The target is a nucleotidyltransferase domain-containing protein from Serratia.

Target sequence: MDRFAILFGSVSRGTHNSNSDIDILLLNIDENQASQFIDFSALPKLVVNYVCYNSITFNKYYLNGSLFLFHVFNEGKLIYGDANEWERVTKGFKVKREFDSEIGRVRLDASVYSDINLFSNYYMSAMANFYPIIKNFCIFKLASDSIYEFDKNTSLKMVCRNAEEYKRLSVLRGCYDVFYRGLSIDNIRVDPASRIAGDILTEAFEFVSDYD

Starting minibinder sequence: MKLDFDFDEDGLATIIYEDFTLNIKKEDDEDDPEIVLMRLISRKEGLDSPLAKQPVYAPEEDAKEIVSKLFDKVVEAYEELTEDDIYDSGFDDL

Co-folded model of the target and the binder:
Amino acid sequence: MDRFAILFGSVSRGTHNSNSDIDILLLNIDENQASQFIDFSALPKLVVNYVCYNSITFNKYYLNGSLFLFHVFNEGKLIYGDANEWERVTKGFKVKREFDSEIGRVRLDASVYSDINLFSNYYMSAMANFYPIIKNFCIFKLASDSIYEFDKNTSLKMVCRNAEEYKRLSVLRGCYDVFYRGLSIDNIRVDPASRIAGDILTEAFEFVSDYD
Amino acid sequence: MKLDFDFDEDGLATIIYEDFTLNIKKEDDEDDPEIVLMRLISRKEGLDSPLAKQPVYAPEEDAKEIVSKLFDKVVEAYEELTEDDIYDSGFDDL
């Protein structure tokens, strides 16, 4: 297949903020060569997050009806590649409707955090790392109900059972933003060494593992 | 389990246990000389994507103990995975 670069996510939607990444799917383009194909001066000054597929990986996900590819096809903007070929690829795609295997894998990832006593009050990194897990759970859970919400804040809010649960679980996002995006510690509303932080991590684990 | 953390001069270690590989990058914290950051990626042979990434931010000896116990959990959790587990990693990056 040809080489493509596709802008997706909040930058493609125009809903990004200073905490957002620039999300780019690279097809048959190595990450190290991205500057040969992409004019970064036309993009916001934000951290770039690459997803890189070769043809074998792309075809595997494409034929399986990947939810991620569905997300890219619905809101992505082609920034490099043959537009006619990309249109044909997009029109031929059929998203799958069942996500039991994806939810199972997310729950398997979550199971590593089943005993928060392992962290001896050092919860910062555990909470930061659990945020991608709970975000993916929410996206797949909604998609199982044919709700295709890919905004990570909106998807969490929609799956949370009430406003208090959303407020507490949103602490994970604050930890992620500080730890991985270098934002101010003020983004964490709870002391990550506190008993409250341990309780939140436990609640997050149970949210993913026990949700029907 | 007890792991041999043989870090090189760049703070890198690779640990092989059965069909698992644990890659660790250790970095000292700029603000607190007693704190390290251990960034780790666990991989299992026969899977297309890495297992969970487990960053640990703690005093070095506590971080080693946490990593060892987390890796026990990773091994326990993924023993039943098969090569047919199609996991769409596109959402793993934020």

All structures and effects described here are computed predictions for the binding interface, not measurements.

What happens when the binder's strand residue Ala58 changes to Gly and its terminal Leu94 to Gln? The pair is predicted to be neutral, so the starting sequence remains the working design. Gly58 gives up alanine's contact with target Tyr122, although binder Tyr57 now meets that ring. Gln94 settles against target Phe8, where leucine made only glancing contacts elsewhere.

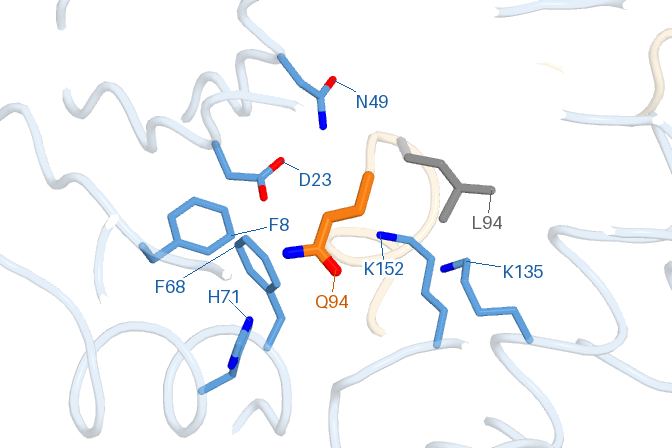
Leu94 to Gln near target Phe8, Asn49 and Lys152, with the old side chain gray, the new one orange and target residues blue. Here and below, any dashes link polar atoms that lie close in one sampled model; the description keeps to bonds found in a majority of the models.

What about Ile66 to Ala with Leu70 to Lys, both in the binder's helix? This is predicted to impair binding severely, and no reliable complex emerges. Both original residues touch target Phe119, and Ile66 also reaches Tyr122. Shrinking one and charging the other probably leaves these rings poorly covered.

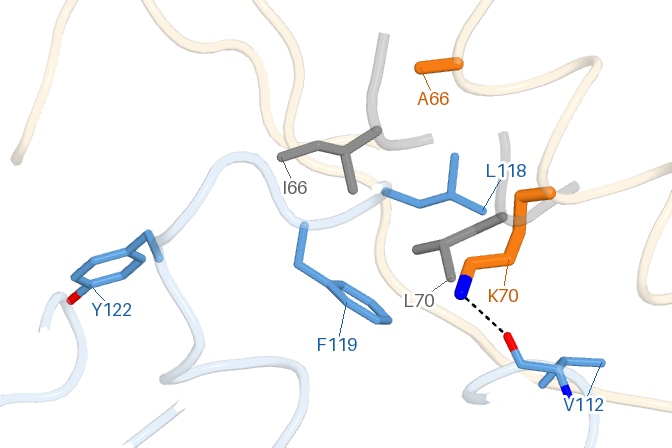
Ile66 to Ala and Leu70 to Lys beside target Phe119 and Tyr122.

How does Ile66 to Met fare alongside Phe91 to Leu, in the binder's tail? Predicted binding hardly changes, and the working design stays. Met66 keeps both aromatic partners. Leu91 holds target Leu67, Phe68, Phe140 and Phe150 but no longer reaches His71 or Ile139. Both sites seem to tolerate another sizeable hydrophobic residue.

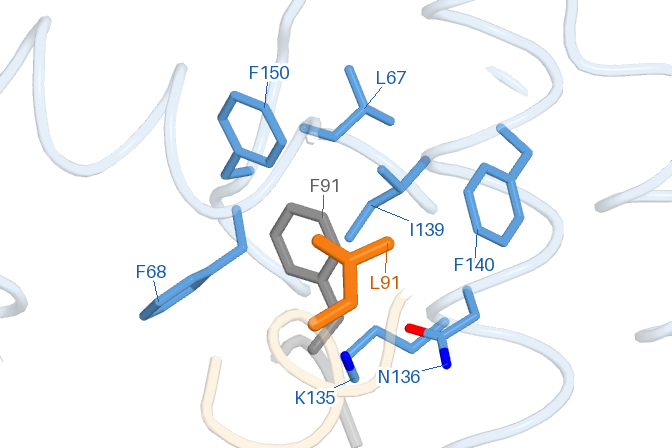
Phe91 to Leu among target Leu67, Phe68, Phe140 and Phe150.

Suppose binder Lys73, in the helix, changes to Thr and Leu94 to His? The variant is predicted to be strongly deleterious. Lys73 lies along target Val112 and Leu118 and hydrogen-bonds to Ser114, whereas the shorter threonine only skims the surface. His94 finds no lasting partner. Lost reach at 73 is a plausible cause, though it is not tested alone.

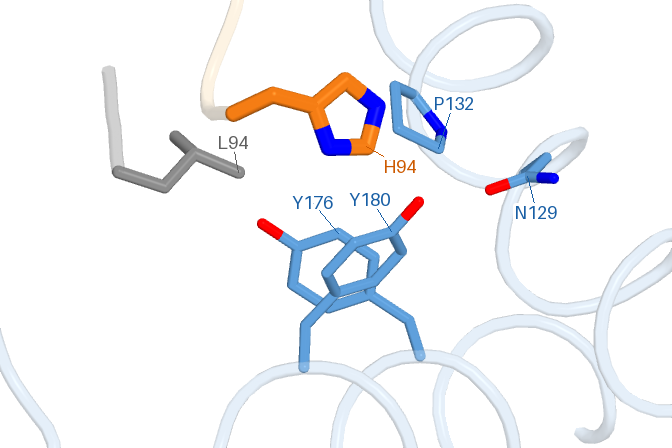
Leu94 to His, with the old binder overlaid on the new pose, near target Tyr176 and Tyr180.

What follows from changing the binder's loop residue Asp4 to Lys and strand residue Val56 to Tyr? Together they are predicted to improve binding, and this becomes the working design. Valine only brushes target Ser125, while tyrosine rests against Phe119, Ser125 and Ala126. Position 4 has no stable target contact either way. The added contact may help, but neither change is isolated.

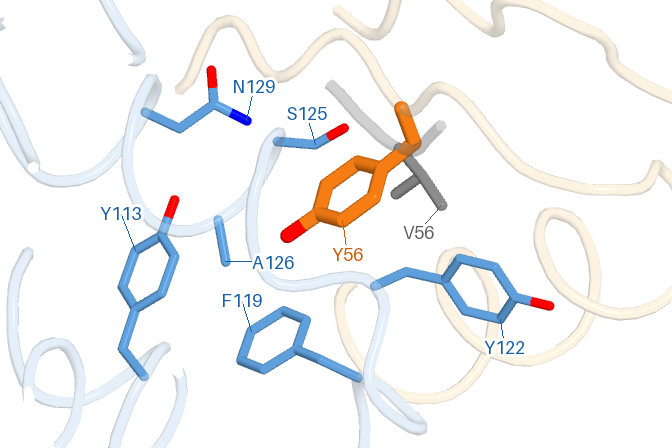
Val56 to Tyr near target Phe119, Ser125 and Ala126.

And Ala13 to Asn with Pro55 to Val, in separate binder strands? The prediction is beneficial, and both changes join the working design. Position 13 has no lasting target contact. Val55 retains proline's contacts with target Phe179 and Tyr180 and its backbone hydrogen bond to Asn129, though not the one to Ser125. Binder Arg39 gains a hydrogen bond to the backbone of target Phe179. Valine may suit a strand better than proline does.

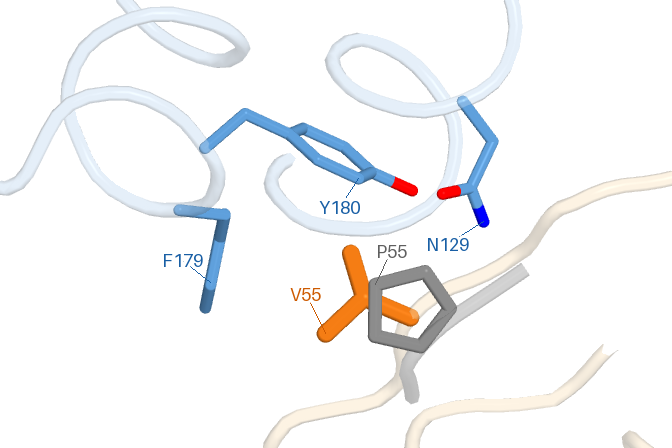
Pro55 to Val beside target Asn129, Phe179 and Tyr180.

What if binder Val55 then changes to Asp? This is predicted to impair binding, so valine stays. Asp55 still touches both target rings and adds a backbone hydrogen bond to Tyr180, but binder Arg39 loses its bond to target Phe179. A carboxylate is probably costly to shield from water beside these aromatics.

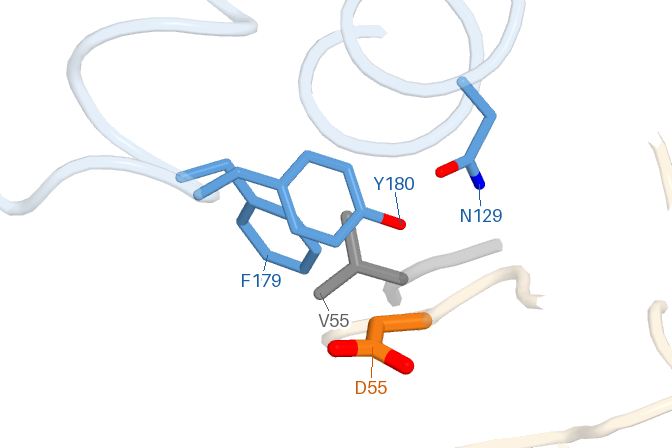
Val55 to Asp beside target Phe179 and Tyr180.

How do Leu51 to Phe and Gln54 to Trp, in the same binder strand, compare? They are predicted to be deleterious and are not kept. Position 51 still just grazes target Arg105, while Trp54 keeps contact with Asn129 and hydrogen-bonds to Tyr113. Binder Tyr56 loses its bond to target Asn129, and binder Tyr78 parts from target Arg105, so the added bulk may disturb other contacts.

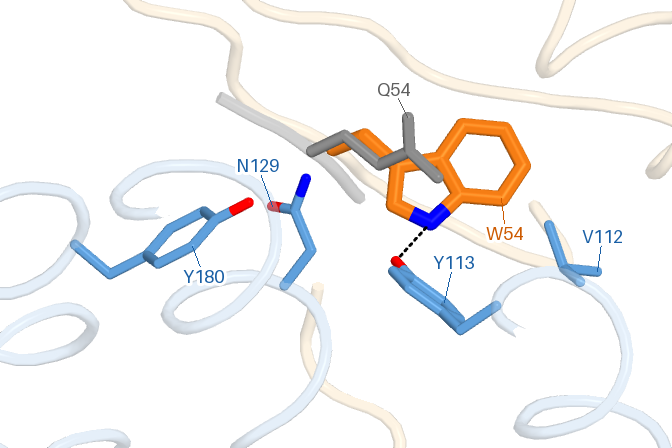
Gln54 to Trp near target Tyr113 and Asn129.

What comes of changing binder Ala58 to Pro and Lys73 to Tyr? Predicted binding is greatly impaired, with no dependable placement of the binder. Proline could distort the strand beside target Tyr122, and a rigid ring may not fit where lysine stretches over target Val112 and Leu118. Either could be responsible.

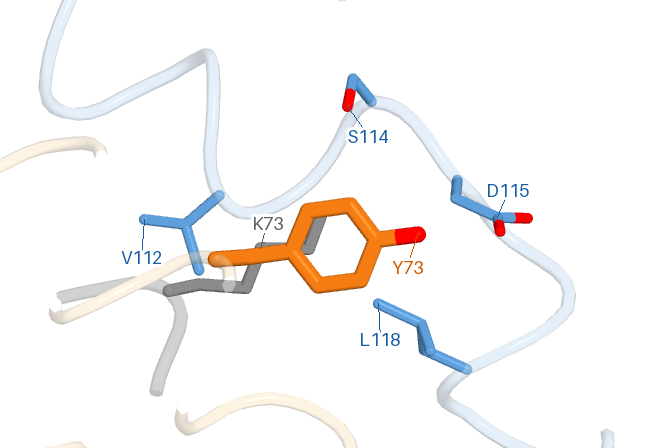
Lys73 to Tyr near target Val112 and Leu118.

And if the binder's loop residue Leu47 changes to Ile, with Ala58 to Glu? This is predicted to be highly deleterious, leaving the binding mode unresolved. Leu47 has only a fleeting contact with target Arg105, so suspicion falls on the larger, charged residue facing target Tyr122, though the pair cannot prove it.

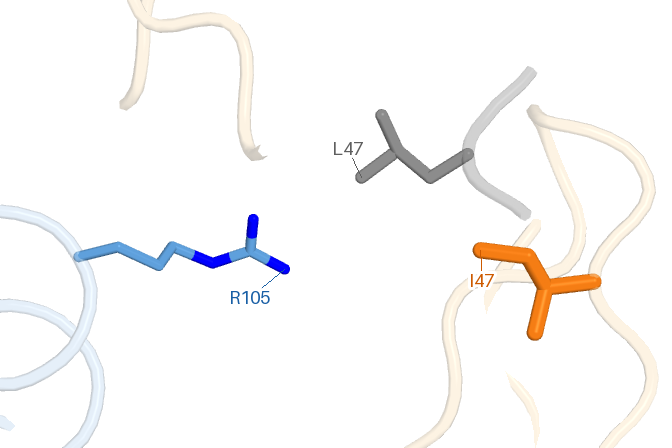
Leu47 to Ile near target Arg105, with the variant overlaid on the earlier pose.

What do Leu47 to His and Asp85 to Glu do in the binder's loops? Their predicted effect is neutral, and neither is carried forward. His47 has no lasting target contact, while the longer Glu85 forms a salt bridge with target Arg105. Binder Tyr78 and Leu81 lose contact with that arginine, perhaps cancelling the gain.

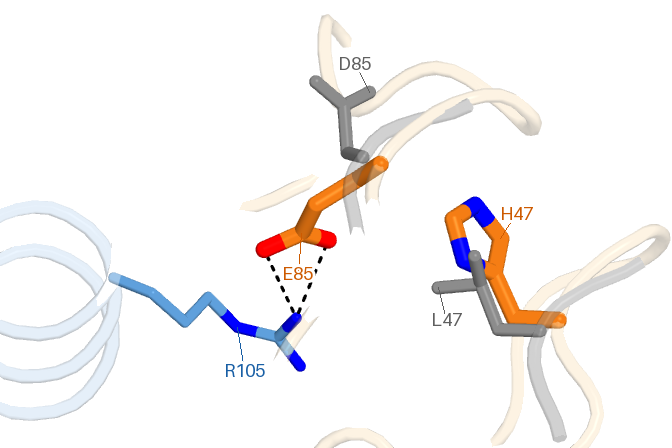
Asp85 to Glu and Leu47 to His around target Arg105.

What is the effect of Asp48 to Asn alone, in a binder loop? It is predicted to impair binding. Aspartate forms a salt bridge with target Lys60, which the uncharged asparagine cannot make, and binder Leu37 and Arg39 also lose their hold on target Phe179. The negative charge appears useful, and it stays.

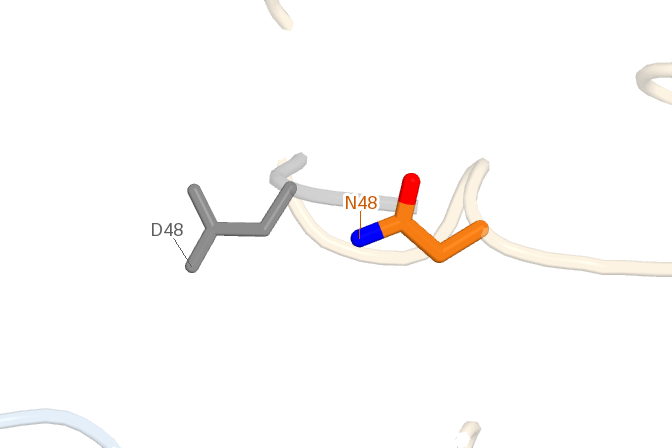
Asp48 to Asn, with the old binder overlaid on the new pose and no target residue close enough to draw.

How does the binder's helix take Ile66 to Leu with Leu70 to Asp? The result is a large predicted loss of binding. Leu66 meets target Leu118 in place of Phe119 and Tyr122, and Asp70 makes only marginal contact with Val112 and Phe119. As with lysine earlier, a charge at 70 seems ill suited to this nonpolar patch, but both variants also alter position 66.

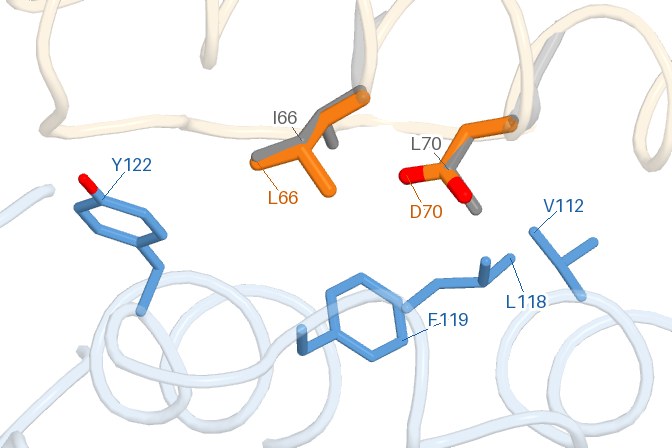
Ile66 to Leu and Leu70 to Asp near target Leu118, Phe119 and Tyr122.

What happens if binder Tyr56 changes back to Val? The reversal is predicted to improve binding and becomes the working design. Valine gives up contact with target Phe119 and a hydrogen bond to Asn129, but its neighbors gain: binder Gln54 bonds to target Tyr113, Val55 meets target Ser125, and Tyr57 meets target Met124. The smaller residue may let the strand seat better. The earlier gain with tyrosine may therefore have depended on the surrounding sequence or come from Lys4.

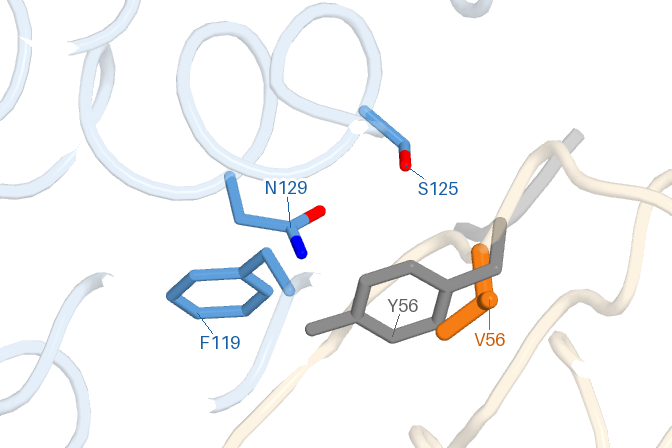
Tyr56 to Val near target Phe119, Ser125 and Asn129.

What about binder Lys73 to Glu with Leu94 to Gly? A sharply deleterious effect is predicted, and no convincing complex forms. Glutamate reverses the charge and shortens the chain lying across target Val112 and Leu118. Glycine removes a side chain that by now rests on target Phe8, Asp23 and Phe68. Both losses could matter.

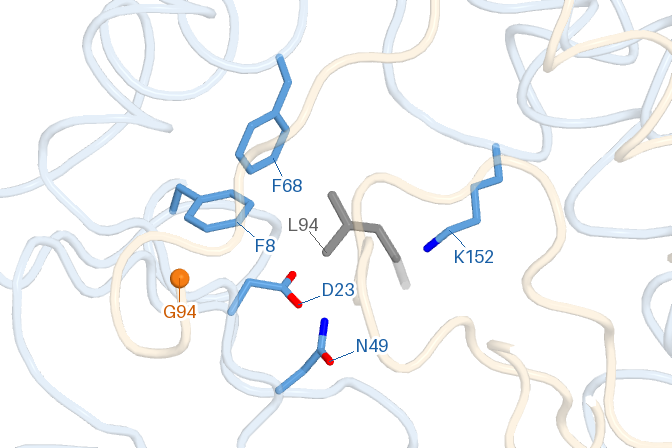
Leu94 to Gly near target Phe8, Asp23 and Phe68, with the variant overlaid on the earlier pose.

Suppose binder Leu51 changes to Lys and Phe91 to Ala? This is predicted to impair binding badly, and the binder shifts position. Lys51 loses a faint contact with target Arg105. Ala91 touches only target Phe140, leaving most of phenylalanine's hydrophobic pocket unfilled, which is the likelier cause.

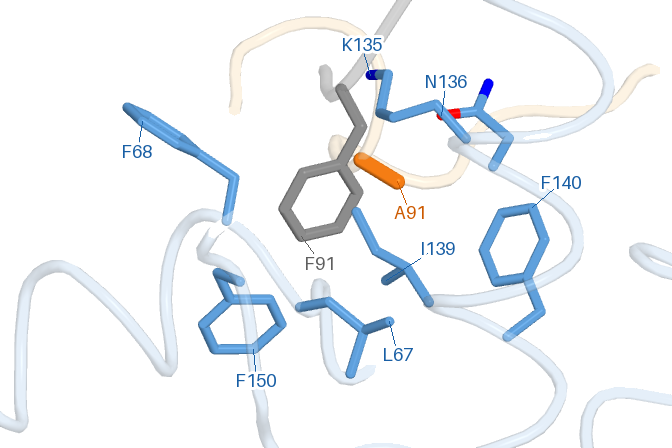
Phe91 to Ala among target Leu67, Phe68, Ile139, Phe140 and Phe150.

How do binder Ala58 to Trp and Phe91 to Asp fare? They are predicted to be severely deleterious, with no trustworthy bound arrangement. Tryptophan may crowd target Tyr122, while aspartate offers a charge to a largely hydrophobic pocket. Their separate effects are unknown.

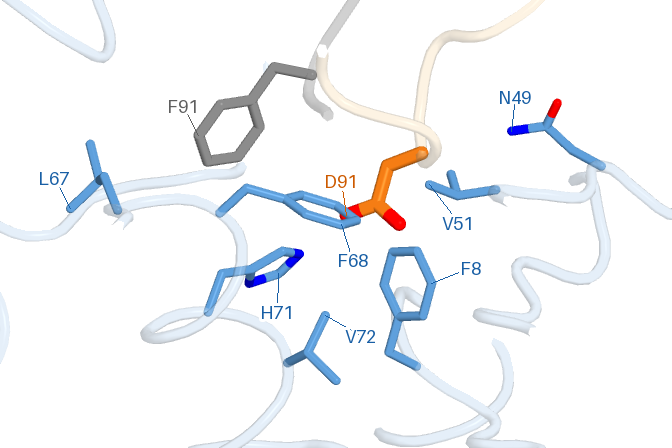
Phe91 to Asp near target Leu67, Phe68 and His71, with the variant overlaid on the earlier pose.

What results from Leu51 to Asn with Tyr57 to Glu, along the binder's strand? Predicted binding falls steeply. Tyr57 lies against target Met124 and Phe179, with a backbone hydrogen bond to Ser125, whereas Glu57 merely brushes Tyr122. The binder moves, bringing Asn51 to target Ile185, and the missing ring may have helped hold the strand in place.

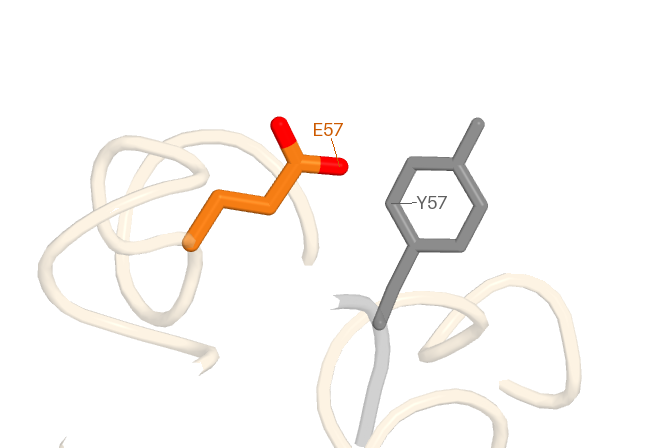
Tyr57 to Glu, with the old binder overlaid on the new pose and no target residue close enough to draw.

The best design overall carries Asp4 to Lys, Ala13 to Asn and Pro55 to Val, with Val56 restored. It is predicted to bind far better than the starting design, through a confidently modelled interface.

Final sequence: MKLKFDFDEDGLNTIIYEDFTLNIKKEDDEDDPEIVLMRLISRKEGLDSPLAKQVVYAPEEDAKEIVSKLFDKVVEAYEELTEDDIYDSGFDDL

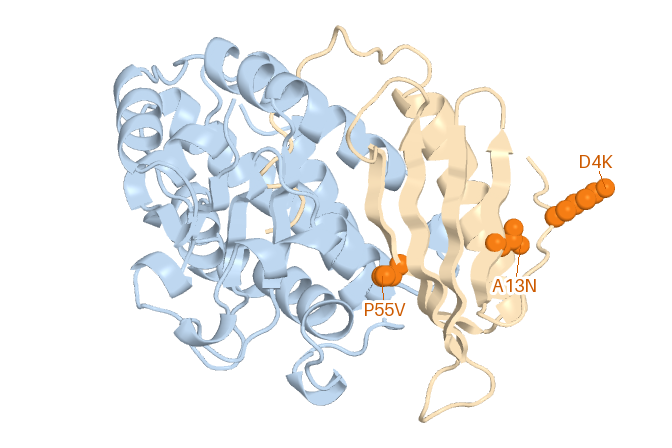
The final complex, with the target pale blue, the binder pale orange and side chains that differ from the start as orange spheres.

The predictions favor nonpolar cover at three sites on this target. In the binder's strand, Val55 and Tyr57 lie against target Phe179 and form backbone hydrogen bonds to Asn129 and Ser125, with valine preferred at 56 and a small residue at 58 beside target Tyr122. In the helix, they favor hydrophobic residues at 66 and 70 against target Phe119, and the long chain of Lys73 across target Val112 and Leu118. In the tail, position 91 calls for a large hydrophobic side chain, Phe or possibly Leu, in the pocket around target Leu67, Phe68 and Phe140. A negative charge at binder position 48 is also favored.

They argue against Asp at binder position 55 and, less certainly because the changes come in pairs, against charges at 57, 70 or 91, alanine at 91, proline or larger residues at 58, and replacing Lys73. A new salt bridge or a bigger ring does not by itself improve predicted binding, especially when other contacts are lost along the way.